The binder covers a mostly helical patch of S-ribosylhomocysteine lyase from Eubacteriales. The end of one target helix and the loop after it lie beside a longer helix, forming a surface where leucines and isoleucines mix with charged side chains. The starting design is a 78-residue helical minibinder.

Target sequence: MKKVENFDFDIKKVKAPFIRKSCIYEGANGDKISKFDIRFLQPNKEEFSIEAMNALEHHFNYCIREELDGVIEISPMECRTGFYLSTWGDKDSIEIKAAVEAVLRNLLISDSIPEGNSVECNNYEESSLLGMRECAENAISKGFSLNIYGE

Starting binder: METLEELILKLPPEEKEIAKIIAKNAKSPRYIRQHKLMAKKRGMTVEESKARAINLFFQVEDGKFYKALVKFFKERRQ

Predicted complex (target, then binder):
Amino acid sequence: MKKVENFDFDIKKVKAPFIRKSCIYEGANGDKISKFDIRFLQPNKEEFSIEAMNALEHHFNYCIREELDGVIEISPMECRTGFYLSTWGDKDSIEIKAAVEAVLRNLLISDSIPEGNSVECNNYEESSLLGMRECAENAISKGFSLNIYGE
Amino acid sequence: METLEELILKLPPEEKEIAKIIAKNAKSPRYIRQHKLMAKKRGMTVEESKARAINLFFQVEDGKFYKALVKFFKERRQ
Repeated sequence: MKKVENFDFDIKKVKAPFIRKSCIYEGANGDKISKFDIRFLQPNKEEFSIEAMNALEHHFNYCIREELDGVIEISPMECRTGFYLSTWGDKDSIEIKAAVEAVLRNLLISDSIPEGNSVECNNYEESSLLGMRECAENAISKGFSLNIYGE
Repeated sequence: METLEELILKLPPEEKEIAKIIAKNAKSPRYIRQHKLMAKKRGMTVEESKARAINLFFQVEDGKFYKALVKFFKERRQ
């Protein structure tokens, strides 16, 4: 599998939250995979707690496939400001934004974690849901820009 | 005395099914507890915190529902 397109950007100039296509891979048979940055927080200024990041990753893994076809993986960025999303095909950032915002929008009215388990009084799990809810509200309030430099 | 949940249920018919879900969840002990924690951090009431999330869910600014929410909070602060 080879990276056939790479879309560079200047990390110092971006204005989070944003969604961008970062690259395209092509397999031996011509199948394409596109990778996206889902950036919630301003690089070098803010970061998720590990707990909130893990909860968001878990939530996306359960919910994103209801909104978007061909999802391969969502993984956290090491800087804890967002997630990478990989999908089959050469998708448009508009489609990714719609799916991501739908997942987060639904979280605004959700009263549970999608694990389906009964949550007893467990501060760890309550703190995880709280972090997700705060992140979802902040991201939806601002909206994910497709113009990554705020122009 | 109109509750936030009763206000939600007045949404237009096309929103009626989701409005029922939202109103039910707004009464959930877990949802209330989450919003108590968020409200404390943000310096607002639990009802304000819940209504903010619900308003963001609909993303209807300057609409009839948004104006009703603003009125709802204004009356409770007086």

The patch runs from Arg105 to Ser112 and from Glu125 to Ser141. Below, residues numbered above 100 belong to the target, and all others to the binder. Every structure is modelled, and every verdict on binding is a prediction from the modelled interface rather than a measurement.

## Trial 1: Three helices

What does p.Ile18Gln + p.Arg42Lys + p.Leu56Tyr do to the starting design? Predicted affinity falls sharply. In helix 2, the polar Gln18 gives up isoleucine's packing against target Ile109. In helix 3, Lys42 keeps a positive charge but switches its salt bridge from Glu137 to Glu134. Tyr56, in helix 4, reaches further than leucine, adding Leu108 and Ile140, yet binder residues 31 and 57 lose their backbone hydrogen bonds with the target.

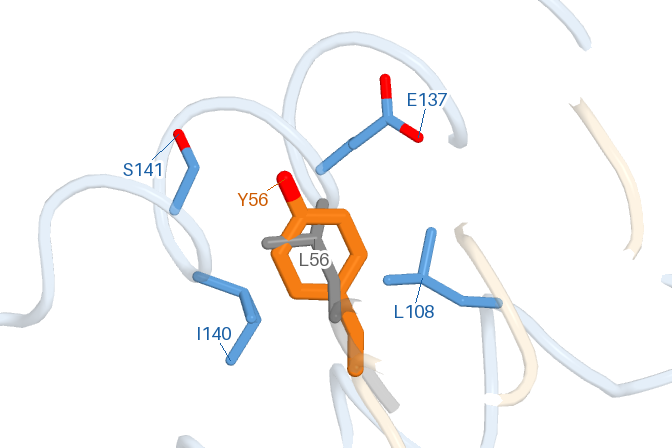
The p.Leu56Tyr replacement near Leu108, Glu137, Ile140 and Ser141, with the old side chain gray, the new one orange and target residues blue. Dashes in these pictures mark polar contacts in a single prediction; a bond that most other predictions lack is treated as absent in the text.

## Trial 2: Moving hydroxyls

How does p.Asn25Asp + p.Tyr31Phe + p.Ala53Ser fare? Predicted affinity decreases. Asn25 hydrogen-bonded to the backbone of target Ile109 and lay against Asp111. Aspartate does neither, plausibly because it lacks the amide donor and brings a like charge near Asp111. Phe31 still packs on Ile109 but loses tyrosine's other contacts, including a hydrogen bond to the Leu108 backbone. Ser53 gains a hydrogen bond to Glu137, apparently too little to compensate.

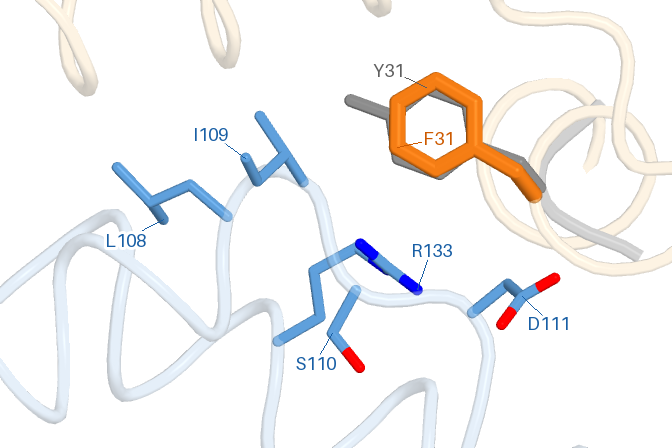
The p.Tyr31Phe replacement beside target Leu108, Ile109, Ser110, Asp111 and Arg133.

## Trial 3: Along helix 4

What comes of p.Arg52Gln + p.Leu56Met + p.Phe57Leu? The set is computed to be strongly unfavorable, and no reliable binding arrangement emerges. Glutamine lacks the charge that paired Arg52 with target Glu137. Methionine is more flexible than Leu56, and Leu57 lacks the ring that covered Arg105, Leu108 and Ile109. Any of these could contribute.

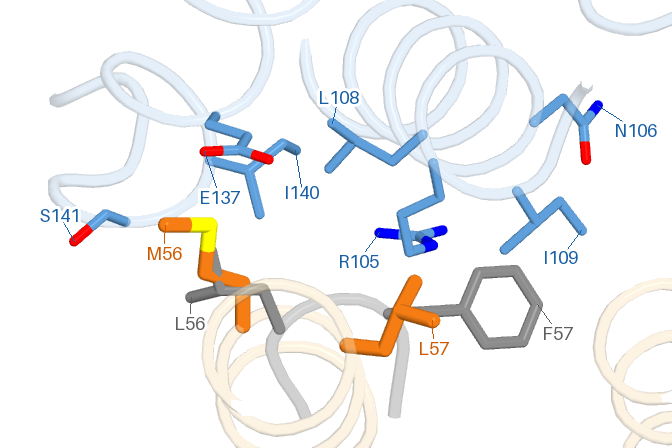
The p.Phe57Leu and p.Leu56Met replacements with target Arg105, Leu108, Ile109, Glu137, Ile140 and Ser141.

## Trial 4: Two acids and a proline

Where does p.Ser28Asp + p.Tyr31Glu + p.Arg52Pro lead? Predicted affinity is much lower, and the binder's placement becomes uncertain. Ser28, in a binder loop, and Tyr31 both touched target Asp111, so acids there may be repelled. Proline cannot form the Glu137 salt bridge and may also distort helix 4.

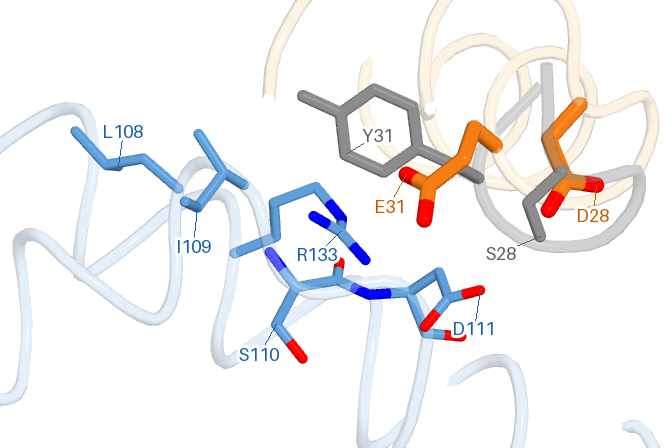
The p.Tyr31Glu and p.Ser28Asp replacements, laid onto the earlier design's pose near target Leu108, Ile109, Asp111 and Arg133.

## Trial 5: Changing the charge

What is the effect of p.Arg42Leu + p.Arg52Tyr + p.Lys67Glu? It is predicted to destabilize the complex severely, leaving no trustworthy model of the interface. Both arginines formed salt bridges with target Glu137, which neither leucine nor tyrosine can do. Lys67, in helix 5, had no lasting target contact, so the arginines are the likelier cause.

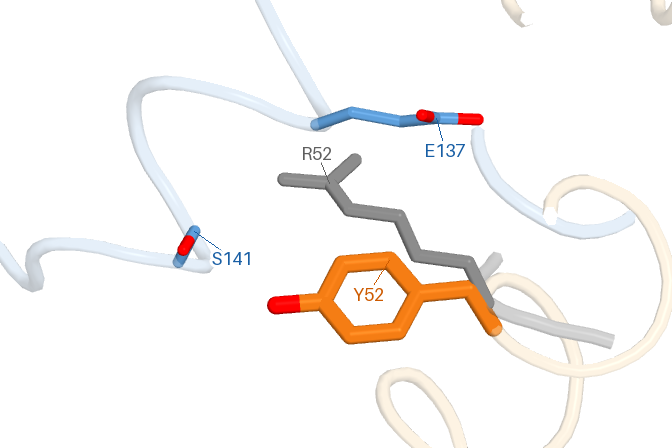
The p.Arg52Tyr replacement, laid onto the earlier design's pose beside target Glu137 and Ser141.

## Trial 6: Adjusting side-chain size

How does p.Ile18Val + p.Ser28Thr + p.Leu37Phe compare? Predicted affinity falls. The shorter Val18 only grazes target Ile109. Thr28 preserves serine's hydrogen bond to Asp111, and Phe37 rests on Leu130 as leucine did. Elsewhere, binder Gln34 loses its hold on Leu129 and the Glu126 backbone, suggesting a looser fit.

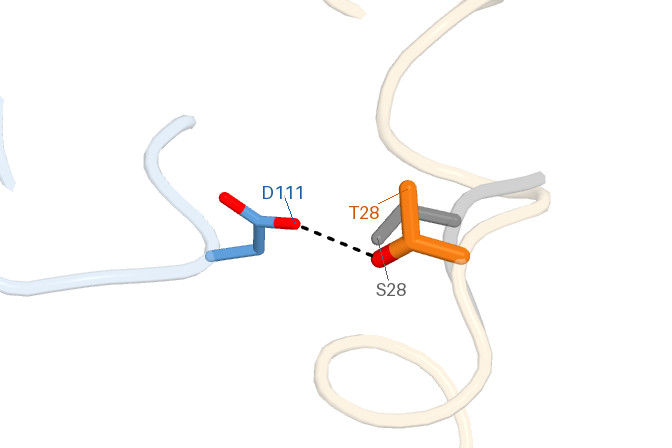
The p.Ser28Thr replacement next to target Asp111.

## Trial 7: An amide, a leucine and a ring

What happens with p.Asn25Gln + p.Arg30Leu + p.Leu56Tyr? Predicted affinity decreases steeply, and the binder finds no convincing position. Glutamine's extra carbon may misplace the amide that bonded to the target's Ile109 backbone. Leu30 removes a positive charge beside Leu129, on a generally acidic surface, while Tyr56 adds bulk over Glu137 and Ser141.

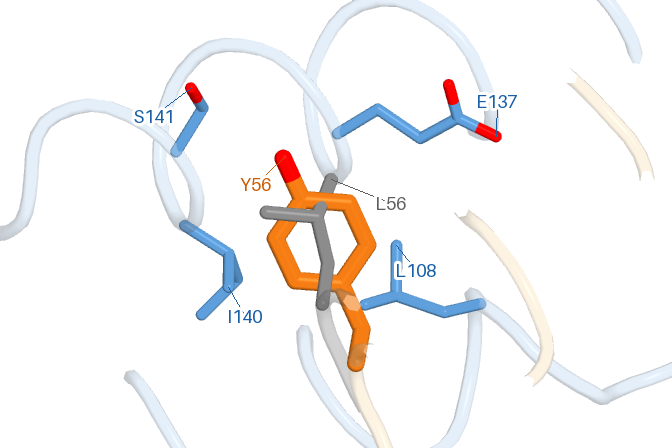
The p.Leu56Tyr replacement, laid onto the earlier design's pose among target Leu108, Glu137, Ile140 and Ser141.

## Trial 8: Nonpolar side chains

What does p.Arg33Ile + p.Ala53Val + p.Leu56Met bring? Predicted affinity is far lower. Val53 packs against target Leu108, which alanine hardly reached, and Met56 extends to Ile140. However, Ile33 abandons arginine's salt bridge with Glu126, and binder Gln34 loses its hydrogen bond to that residue's backbone. The added nonpolar packing seems a poor exchange for these polar links.

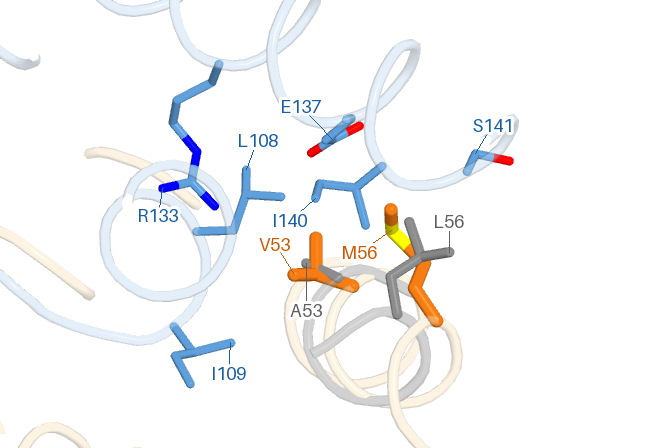
The p.Leu56Met and p.Ala53Val replacements facing target Leu108, Ile109, Arg133, Glu137, Ile140 and Ser141.

## Trial 9: Positions 31, 34 and 52

How does the complex respond to p.Tyr31Gln + p.Gln34Asn + p.Arg52Tyr? The combination is computed to be highly unfavorable, with no dependable bound structure. Gln31 removes the ring that lay across target Ile109 and Arg133. Asn34 may be too short for glutamine's hydrogen bonds to the Glu126 and Leu130 backbones, and Tyr52 offers Glu137 no countercharge.

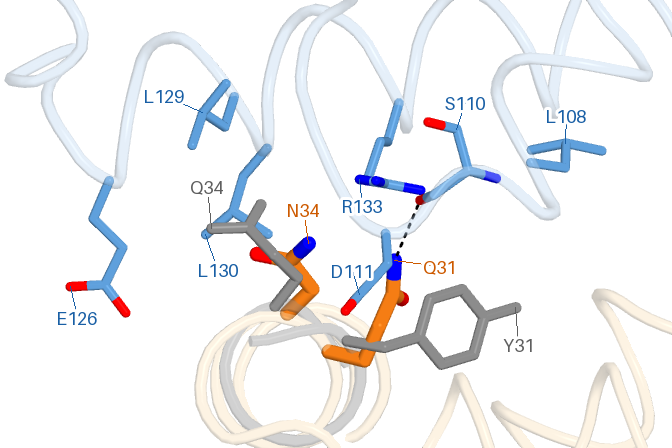
The p.Tyr31Gln and p.Gln34Asn replacements with target Leu108, Asp111, Glu126, Leu129, Leu130 and Arg133.

## Trial 10: Bulk and charge

What follows from p.Ile22Phe + p.Arg42Glu + p.Ala53Met? Predicted affinity falls a long way, and the binding mode is unresolved. Glu42 puts an acid where arginine paired with target Glu137. Phe22, facing Ile109, and Met53, near Leu108, are both larger than the residues they replace and may crowd the interface.

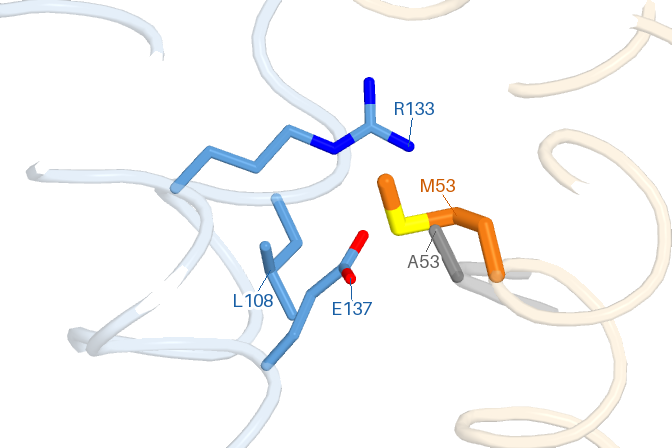
The p.Ala53Met replacement near target Leu108, Arg133 and Glu137.

## Trial 11: Swapping polarity

What about p.Gln34Leu + p.His35Arg + p.Phe57Glu? These are predicted to destabilize the complex greatly, and no credible docking results. Leucine's side chain cannot make the hydrogen bonds of Gln34. Arg35 places a positive charge near both target Arg133 and Glu137, with unclear effect. Glu57 could pair with Arg105 in principle, but probably suits nonpolar Leu108 and Ile109 poorly.

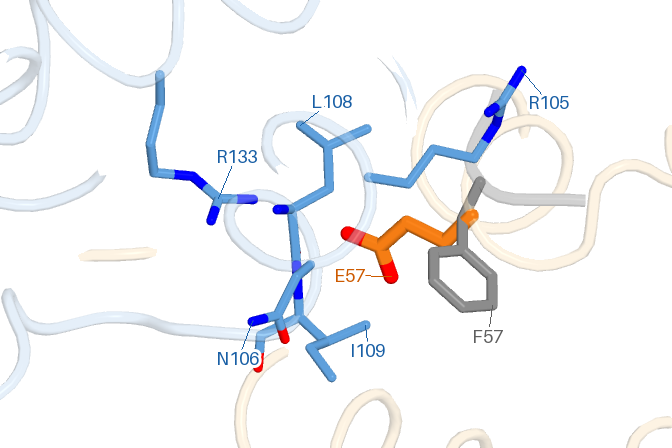
The p.Phe57Glu replacement beside target Arg105, Asn106, Leu108, Ile109 and Arg133.

## Trial 12: Branches and a ring

How does p.Ser28Thr + p.Met38Phe + p.Leu56Val turn out? Predicted affinity is much lower, with the binder's position in doubt. Thr28 kept its bond to target Asp111 in trial 6, so suspicion falls on the others. A rigid ring may fit less well than flexible Met38 among Leu130, Arg133 and Glu134, and Val56 may fall short of Glu137 and Ser141.

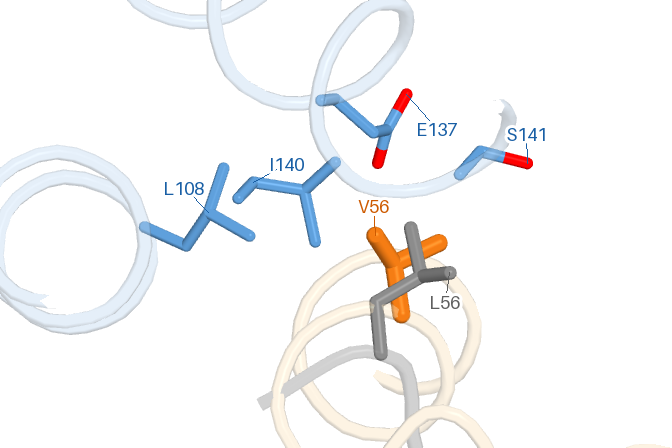
The p.Leu56Val replacement near target Leu108, Glu137, Ile140 and Ser141.

## Trial 13: Exchanging aromatics

What does p.Tyr31Phe + p.Val46Leu + p.Phe57Tyr do? Predicted affinity rises sharply, and this replaces the starting sequence as the best design so far. Tyr57 keeps the backbone hydrogen bond to target Arg105 and the packing on Arg105 and Ile109, while trading Leu108 for Asn106. Phe31 narrows its contacts to Ile109, and position 46, in helix 4, has no persistent target contact before or after.

These contacts do not explain so large a gain. Phe31 also appeared in trial 2, where predicted affinity fell, so its companions evidently matter. All three replacements carry forward.

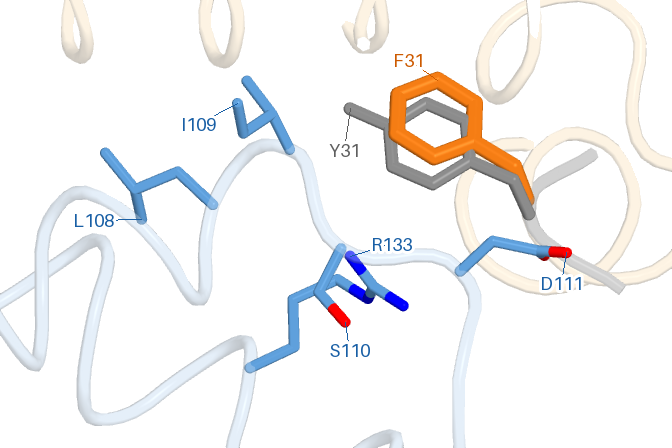
The p.Tyr31Phe replacement with target Leu108, Ile109, Ser110, Asp111 and Arg133.

## Trial 14: Away from the interface

What happens when p.Pro12Phe + p.Lys50Met + p.Phe65Leu is added? Predicted affinity increases, making this the best design so far, and all three are kept. These positions, in a loop, helix 4 and helix 5, make no steady target contact with either side chain. Elsewhere, binder Ile18 and Phe31 gain packing on Ile109 and Arg133 respectively, while Ser28 and Leu37 lose packing on Asp111 and Leu130. The benefit may be indirect, through a small change in the binder's shape.

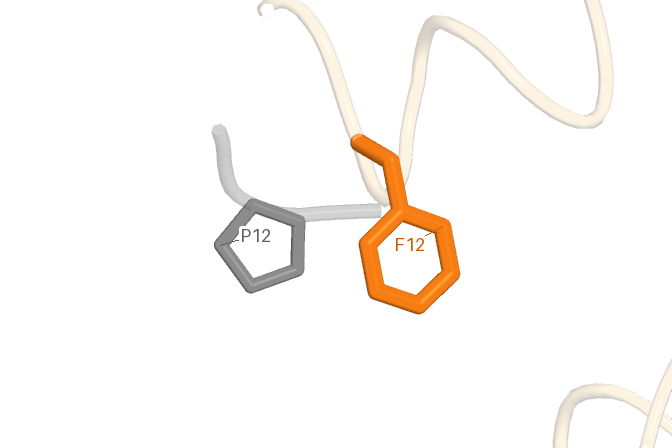
The p.Pro12Phe replacement, with the old binder laid onto the new pose and no target residue close enough to draw.

## Trial 15: Positions 18, 41 and 42

How does p.Ile18Met + p.Lys41Tyr + p.Arg42Glu compare with the best design so far? Predicted affinity is lower. Met18 still packs on target Ile109. Tyr41 lies against Glu134 without lysine's salt bridge, and Glu42 loses contact with Glu137, as expected of like charges. Binder Arg30 and Phe31 also lose hydrogen bonds to Asp111. Removing the salt bridges is a plausible cause.

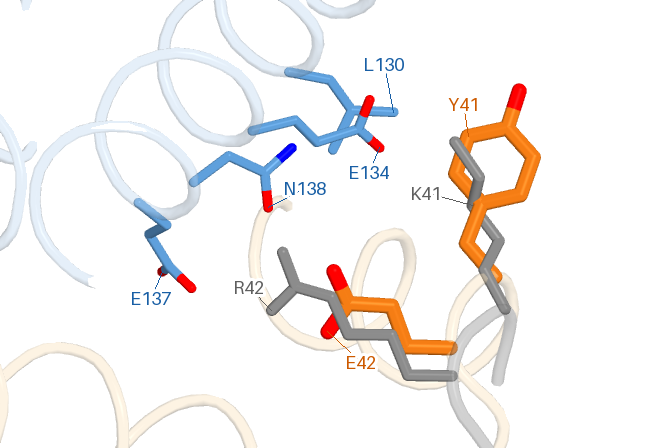
The p.Arg42Glu and p.Lys41Tyr replacements facing target Leu130, Glu134, Glu137 and Asn138.

## Trial 16: Three rings

What is the result of p.Gln34Phe + p.Leu37Tyr + p.Leu56Tyr? Predicted affinity decreases greatly. Phe34 packs on target Leu130, Arg133 and Glu134 but forfeits glutamine's hydrogen bonds to Arg133 and the Glu126 backbone. Tyr37, like leucine, merely brushes the target. Tyr56 gains Leu108 and loses Glu137. The rings seem unable to make up for the lost hydrogen bonds.

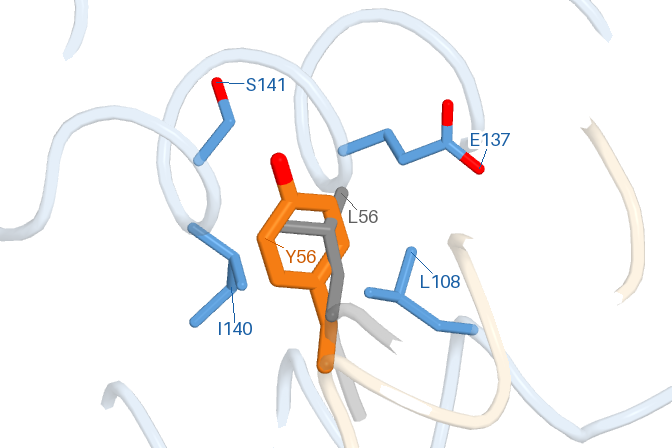
The p.Leu56Tyr replacement among target Leu108, Glu137, Ile140 and Ser141.

## What this target wants

The best design overall comes from trial 14 and carries p.Pro12Phe + p.Tyr31Phe + p.Val46Leu + p.Lys50Met + p.Phe57Tyr + p.Phe65Leu. Its interface is confidently modelled, and its predicted affinity is far higher than the starting design's.

Final binder: METLEELILKLFPEEKEIAKIIAKNAKSPRFIRQHKLMAKKRGMTLEESMARAINLYFQVEDGKLYKALVKFFKERRQ

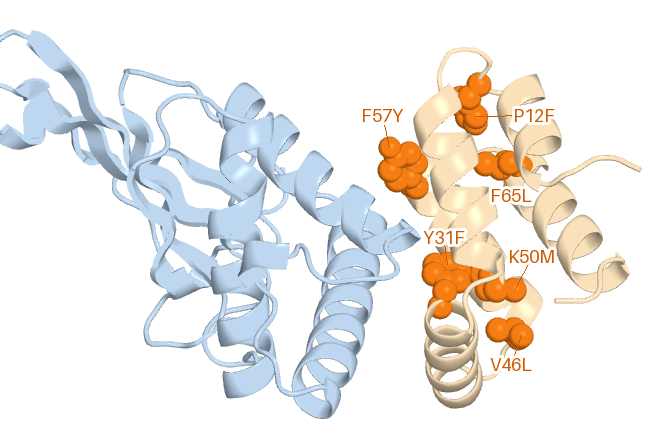
The whole final complex, with the target pale blue, the binder pale orange and side chains that differ from the start as orange spheres.

Because replacements always came in groups, no single one can take credit or blame. Taken together, the predictions favor nonpolar cover for target Ile109, supplied by binder Ile18, Ile22 and aromatic rings at 31 and 57. They also favor positive charges along the target's acidic helix: Arg33 for Glu126, Lys41 for Glu134, and Arg42 and Arg52 for Glu137.

Neutral hydrogen-bonding side chains complete the fit, with Asn25 at the Ile109 backbone, Ser28 at Asp111, and Gln34 at Arg133 and the Glu126 backbone. Met38 and Leu56 provide medium-sized nonpolar packing against the longer target helix. Every variant that replaced Gln34, Arg52 or Leu56 was computed to be strongly unfavorable.

The predictions argue against acids facing Asp111 or Glu137, against removing the rings at 31 and 57, and against trading salt bridges or hydrogen bonds for extra bulk.